Target, a DUF1330 domain-containing protein from Vibrio: MTTTYLYIQFKIEDKDAFREYAQRVPETMKIYGGKMIAFNKSPIALHGELSSEACVLQEWPSVNAAKQWQDSPEYAPLKKLRDEKAMSKVKIIPIPAMQ

Starting binder, a nanobody (VHH): QVQLVESGGGPVEAGGSLRLSCAASGRDARYYNLAWFRQAPGKEREFLSVLFPSDGSTSIADSVKGRFTMSRDPAKITVYLQMNGLKPEDTAVYYCAALPPYVDEDDDLLELAKDWGQGTQVTVSS

The target site spans a helical stretch from Lys15 to Lys30, strand residues including Lys35, Met36, Phe39 and Val56, and loop residues such as Ile12 and Lys41. Numbering is sequential along each chain, with no antibody scheme applied.

All structures here, and the effect of every mutation, are computed predictions rather than measurements. Mutations are always in the binder, and each trial builds on and is compared with the running best, initially the starting sequence.

## Trial 1

If the binder carried R27M/K114Y, would its predicted binding get stronger?

Result: No, it would weaken. Positive charges in CDR1 and CDR3 give way to neutral side chains. Neither this variant nor the starting binder can be placed reliably on the target, so contacts cannot explain the loss.

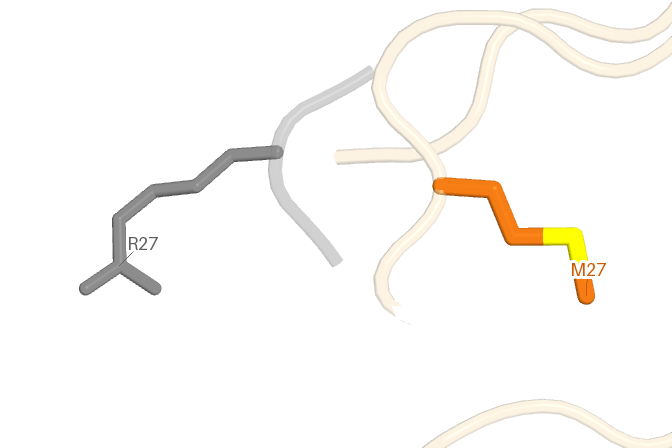
R27M, with the old binder laid onto the new pose and no target residue near enough to draw; close-ups show old side chains gray, new ones orange and target residues blue. Dashes in these pictures mark polar contacts in a single prediction; the description keeps to bonds found in a majority of the models.

## Trial 2

What is the expected affinity change for Y31W/P100D/L112D/K114D?

Result: A decrease. CDR1 gains a larger aromatic ring and CDR3 three acidic side chains. The binder's position stays uncertain, and no single mutation can be blamed.

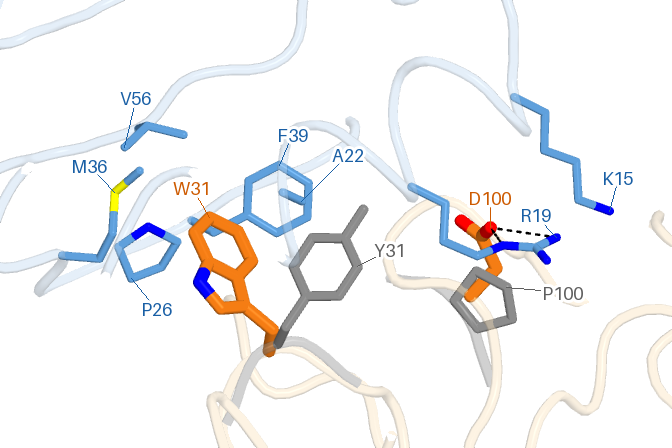
Y31W and P100D near target Arg19, Met36 and Phe39, with the old binder laid onto the new pose.

## Trial 3

How does L112V affect predicted binding strength?

Result: It is about the same. This CDR3 side chain becomes shorter but stays hydrophobic. No dependable interface emerges, and the mutation is not kept.

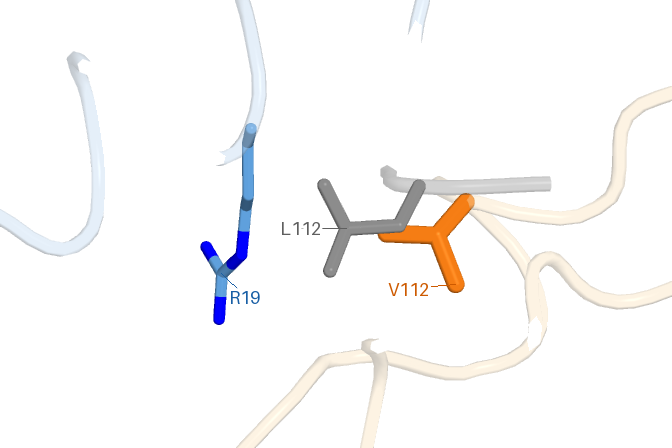
L112V beside target Arg19.

## Trial 4

Going by the prediction, should Y31E/Y102N be avoided?

Result: Yes, binding drops. Tyrosines in CDR1 and CDR3 become smaller polar residues. Less aromatic surface may leave less to bury against the target, though no reliable structure supports that inference.

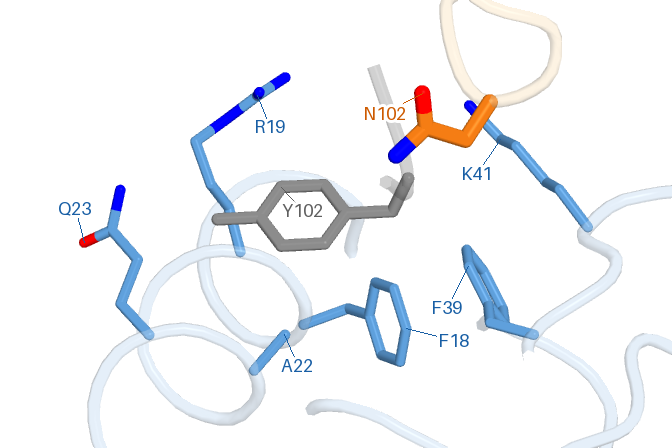
Y102N near target Phe18, Arg19, Phe39 and Lys41.

## Trial 5

Does Y31A/D104L/L112T/K114R weaken the modelled interaction?

Result: Yes, it does. CDR1 loses a ring, while CDR3 trades an acid for leucine, a leucine for threonine and one base for another. The binder remains unsettled on the target, leaving the cause open.

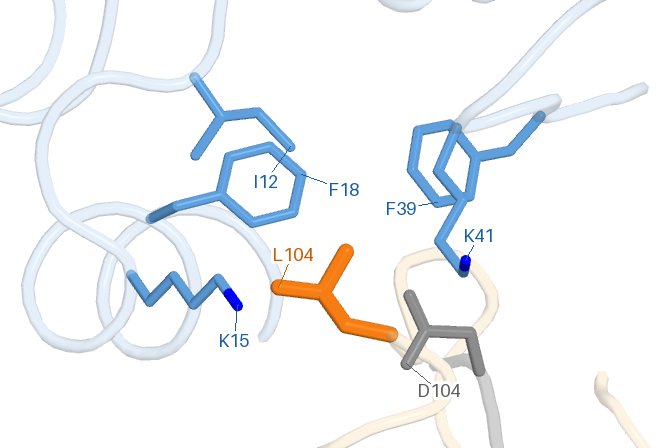
D104L near target Lys15, Phe18 and Lys41, with the old binder laid onto the new pose.

## Trial 6

Would R30G/Y31W/D55S/P100D strengthen predicted binding?

Result: No, it would stay about the same. These mutations touch all three CDRs without producing a trustworthy binding mode. Their effects could be small or could cancel, and none is kept.

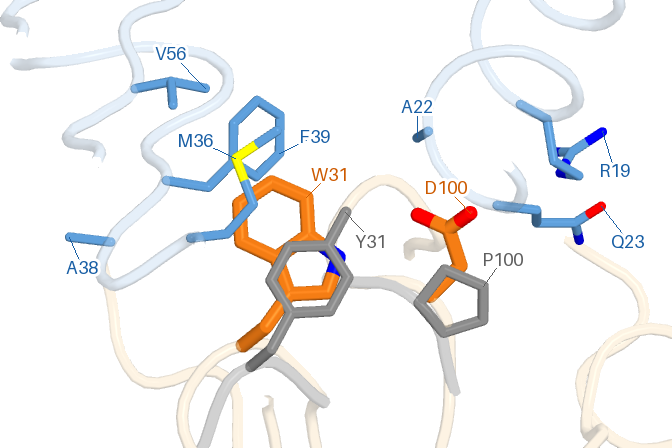
Y31W and P100D near target Arg19, Ala22, Met36 and Phe39.

## Trial 7

What affinity change is expected from D104L alone?

Result: A decrease. Leucine removes a negative charge from CDR3. An acid may better suit a site rich in lysine and arginine, but neither version docks clearly enough to show a partner.

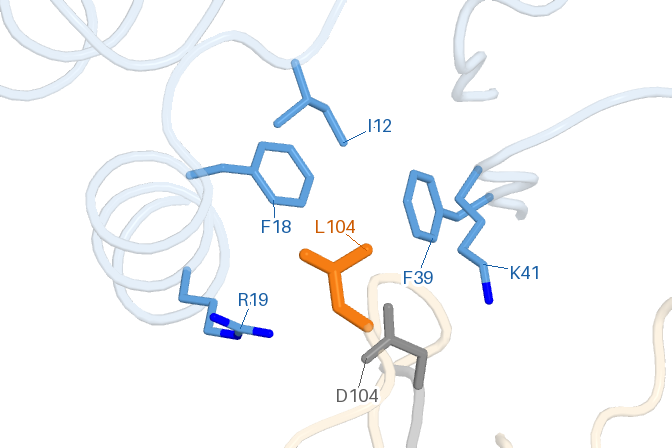
D104L near target Phe18, Arg19 and Lys41, with the old binder laid onto the new pose.

## Trial 8

What does D107Y do to computed binding strength?

Result: It lowers it. Another CDR3 acid is removed, this time for a bulky aromatic. Charge may again matter, although the placement is too uncertain to tell.

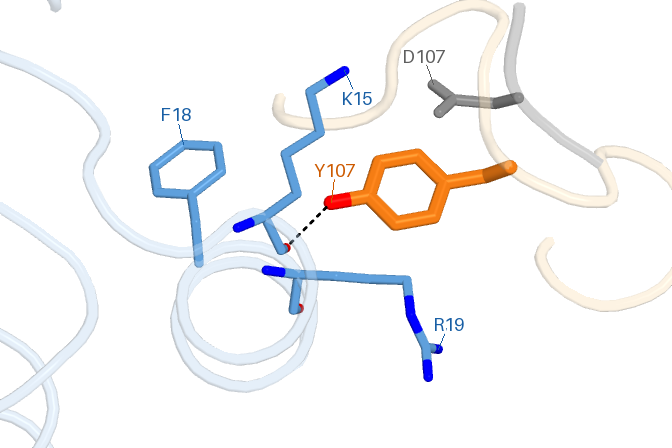
D107Y near target Lys15, Phe18 and Arg19.

## Trial 9

Do the predictions argue against D28N/P100D?

Result: Yes, binding drops. CDR1 loses a negative charge, while CDR3 gains one in place of a rigid proline. With no credible interface to inspect, this trial cannot separate the two effects.

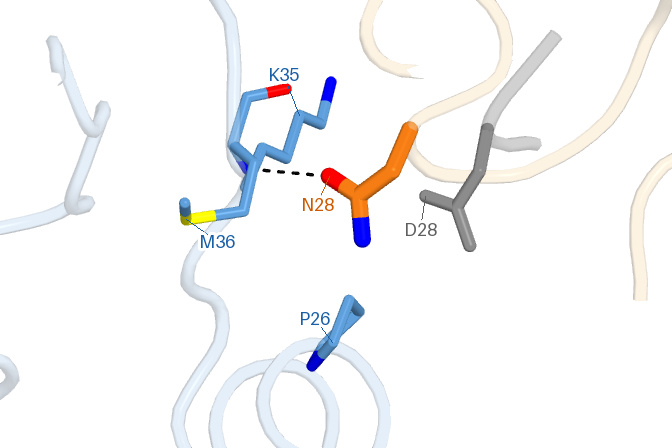
D28N near target Pro26, Lys35 and Met36.

## Trial 10

Is S54Q/P101R/Y102I/D107E predicted to weaken the interaction?

Result: Yes, it weakens it. A CDR2 side chain lengthens, and CDR3 loses a proline and an aromatic ring while one acid grows longer. The docking remains too doubtful to explain the decline.

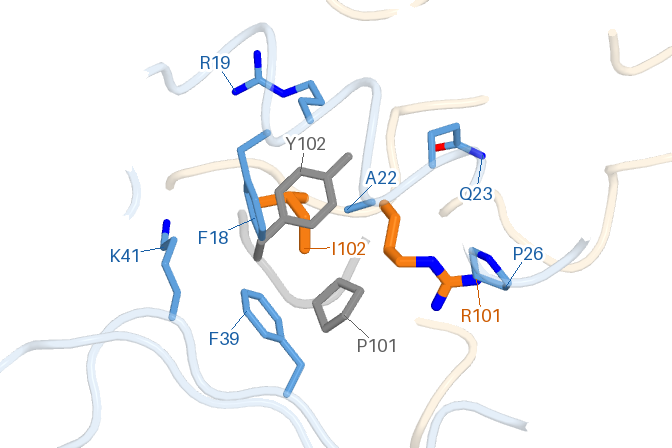
Y102I and P101R near target Phe18, Arg19, Ala22 and Phe39.

## Trial 11

If the binder carried R27T/S54K/D107S/L112N, would modelled binding get stronger?

Result: No, it would weaken. Small polar residues enter CDR1 and CDR3, and a lysine enters CDR2. The binder still finds no definite position, so the reason is unresolved.

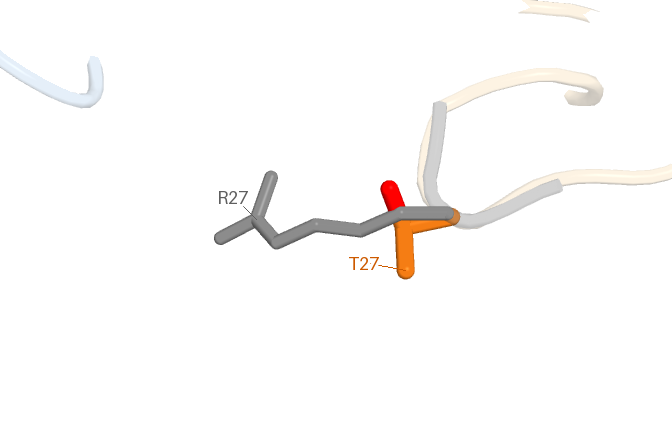
R27T, with the old binder laid onto the new pose and no target residue near enough to draw.

## Trial 12

What is the expected affinity change for Y102F/D104S/D107E/K114Y?

Result: A decrease. CDR3 loses the hydroxyl at 102 and the charges at 104 and 114, and its acid at 107 lengthens. There are no reliable contacts to consult, and the starting sequence remains the running best.

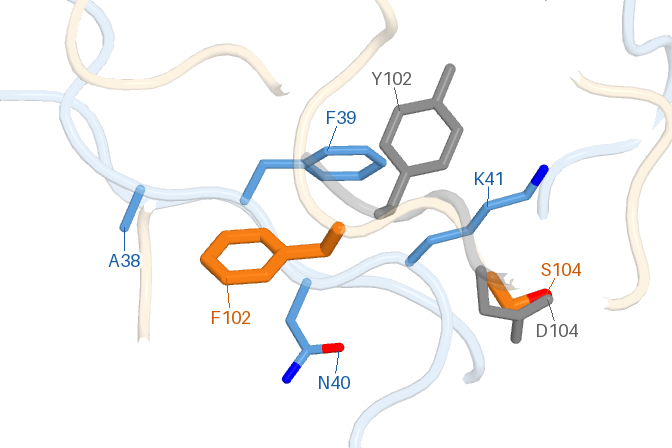
Y102F and D104S near target Phe39, Asn40 and Lys41, with the old binder laid onto the new pose.

## Trial 13

What is the impact of D28N alone on predicted binding strength?

Result: It increases. The binder now takes a well-defined position, with Asn28 of CDR1 resting against target Pro26. A neutral amide is plausibly easier to bury beside that nonpolar ring than a charged aspartate. The comparison with trial 9 also suggests that P100D causes the loss there. D28N is carried forward.

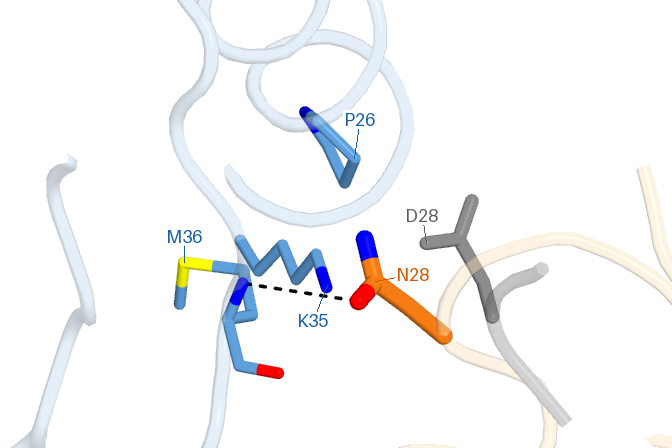
D28N near target Pro26, Lys35 and Met36.

## Trial 14

On the computed evidence, should Y31W/P100D/V103A/E105D be avoided?

Result: Yes, binding drops. In the running best, Tyr31 lies against target Met36, Pro100 meets target Arg19, and the Val103 backbone hydrogen-bonds to target Lys41; Glu105 has no lasting contact. The variant loses that defined arrangement. P100D is a suspect given trials 9 and 13, but it is not isolated here.

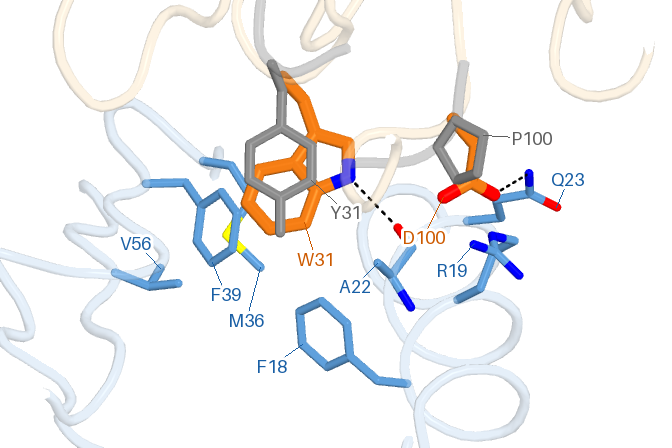
Y31W and P100D near target Arg19, Ala22, Met36 and Phe39.

## Trial 15

Does R27F/Y31W weaken the predicted interaction?

Result: No, the interaction tightens greatly. In CDR1, Arg27 only grazes target Glu27 and Lys30, whereas Phe27 lies against target Pro26, Lys30 and Lys35. Trp31 keeps the tyrosine's contact with target Met36, adds Ala22, Pro26 and Phe39, and hydrogen-bonds to the Ala22 backbone.

Elsewhere, binder Asn28 reaches target Lys35, binder Tyr32 hydrogen-bonds to the target's Gln23 backbone, and binder Asp104 forms a salt bridge with target Lys41. The new rings appear to suit the nonpolar surface spanning helix and strand, including the hydrocarbon stems of the lysines. This trial cannot divide the credit, and both mutations are carried forward.

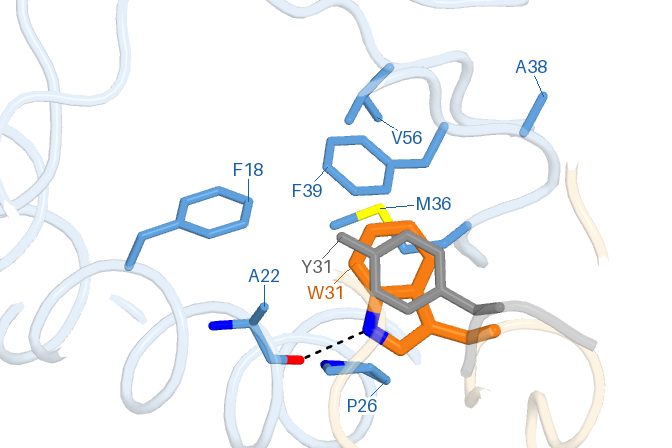
Y31W among target Ala22, Pro26, Met36, Phe39 and Val56.

## Trial 16

Would the binder be expected to bind more strongly with Y102G/L112F?

Result: No, it would bind more weakly. Tyr102 in CDR3 nestles among target Ile12, Lys15, Phe18, Phe39 and Lys41. Glycine gives up that packing, offering only backbone hydrogen bonds, the existing one to Arg19 and a new one to Lys41. Phe112 meets target Arg19 just as leucine does.

The salt bridge from binder Asp107 to target Lys15 also disappears, as does the contact of binder Asn28 with target Met36. New contacts from binder Gln1 and Pro100 do not compensate. Removing the tyrosine ring is the likelier cause, though it is not tested alone.

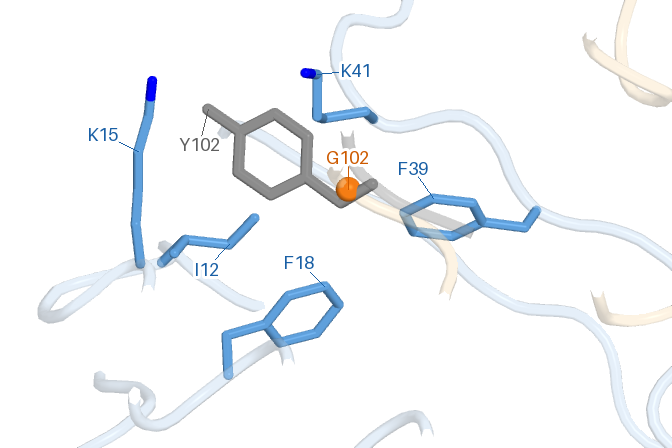
Y102G among target Ile12, Lys15, Phe18, Phe39 and Lys41.

## Trial 17

What affinity change is predicted for P100E?

Result: A decrease. Pro100 in CDR3 sits against target Arg19, while glutamate merely brushes Arg19 and Gln23, forming no salt bridge. Binder Tyr102 gains packing against Arg19, but binder Asn28, Tyr32 and Pro101 lose their contacts with target Pro26, Gln23 and Ala22, respectively. Proline probably helps hold the loop in shape, which would also fit the failure of any aspartate variant here to improve.

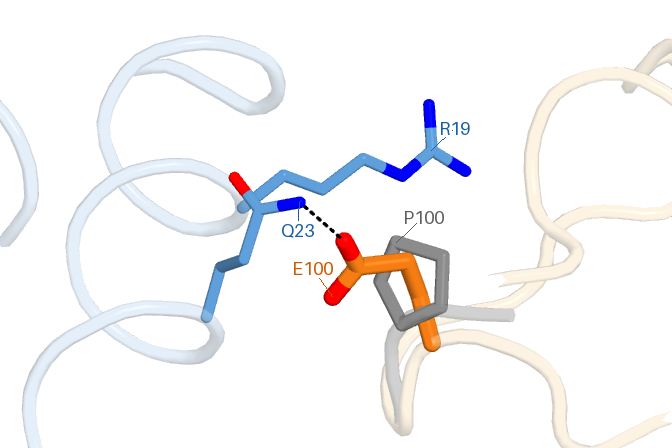
P100E beside target Arg19 and Gln23.

## Trial 18

How does F27L change modelled binding strength?

Result: It falls sharply. Leucine keeps the contact with target Lys30 but loses Pro26 and Lys35, and binder Trp31 also parts from target Pro26. Hydrophobicity alone seems insufficient at this CDR1 position: the broad phenyl ring apparently spans the patch and helps seat the tryptophan.

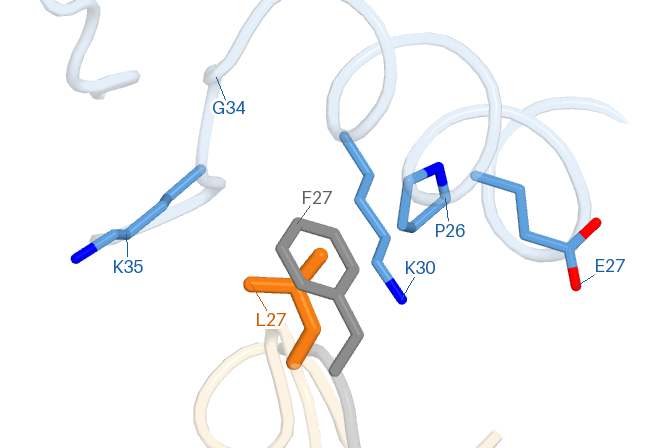
F27L near target Pro26, Lys30 and Lys35.

## Trial 19

Should N33T/P53V/D55S/E111K be avoided, according to the prediction?

Result: No, it boosts binding. Positions 33 in CDR1, 55 in CDR2 and 111 in CDR3 make no persistent target contact before or after. Val53 in CDR2 just reaches target Phe39, which proline does not. Unchanged binder Ser54 now rests against target Phe39 and Lys41, while binder Tyr32 loses its hydrogen bond to target Gln23.

The gain may be indirect, with CDR2 settling closer once its proline is gone, but no mutation can be singled out. All four are kept.

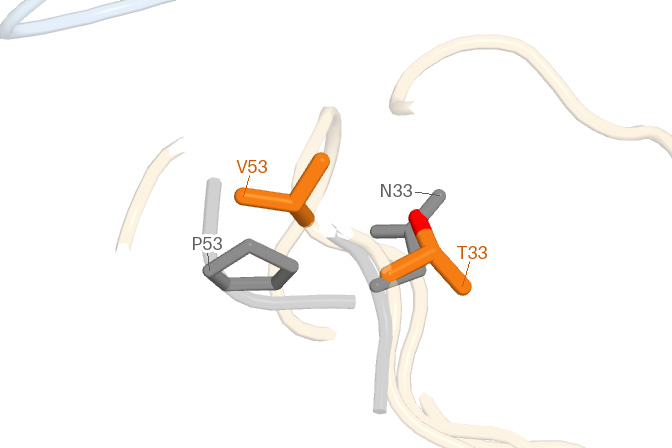
P53V and N33T, with no target residue near enough to draw.

## What this target wants

The best design overall comes from trial 19 and carries R27F/D28N/Y31W/N33T/P53V/D55S/E111K. It is predicted to bind far better than the start, with a confidently modelled interface.

Final binder: QVQLVESGGGPVEAGGSLRLSCAASGFNARWYTLAWFRQAPGKEREFLSVLFVSSGSTSIADSVKGRFTMSRDPAKITVYLQMNGLKPEDTAVYYCAALPPYVDEDDDLLKLAKDWGQGTQVTVSS

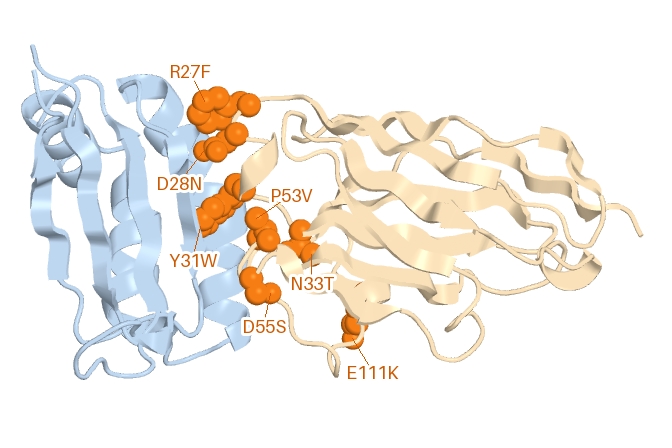
The whole final complex, with the target pale blue, the binder pale orange and side chains that differ from the start as orange spheres.

In CDR1, the predictions favor aromatics flanking a neutral amide. Phe27 covers target Pro26, Lys30 and Lys35. Trp31 lies across target Ala22, Pro26, Met36, Phe39 and Val56, and hydrogen-bonds to the Ala22 backbone. Asn28 touches target Lys35 and Met36, hydrogen-bonding to the Met36 backbone. From CDR2, the small Ser54 adds contact with target Phe39 and Lys41.

In CDR3, they favor keeping the starting core. Pro100 and Leu112 rest on target Arg19, Pro101 meets target Ala22 and Phe39, and the Tyr102 ring fills the patch around target Ile12, Phe18 and Phe39. The backbones of Tyr102 and Val103 hydrogen-bond to target Arg19 and Lys41, respectively. Acids belong where they pair with the target's bases: Asp104 with Lys15 and Lys41, and Asp107 with Lys15 and Arg19.

The predictions disfavor leucine at binder position 27, aspartate at 28, an acid at 100, and hydrophobic replacements for Asp104 or Asp107. Every variant lacking Tyr102 also fares worse, though always alongside other mutations.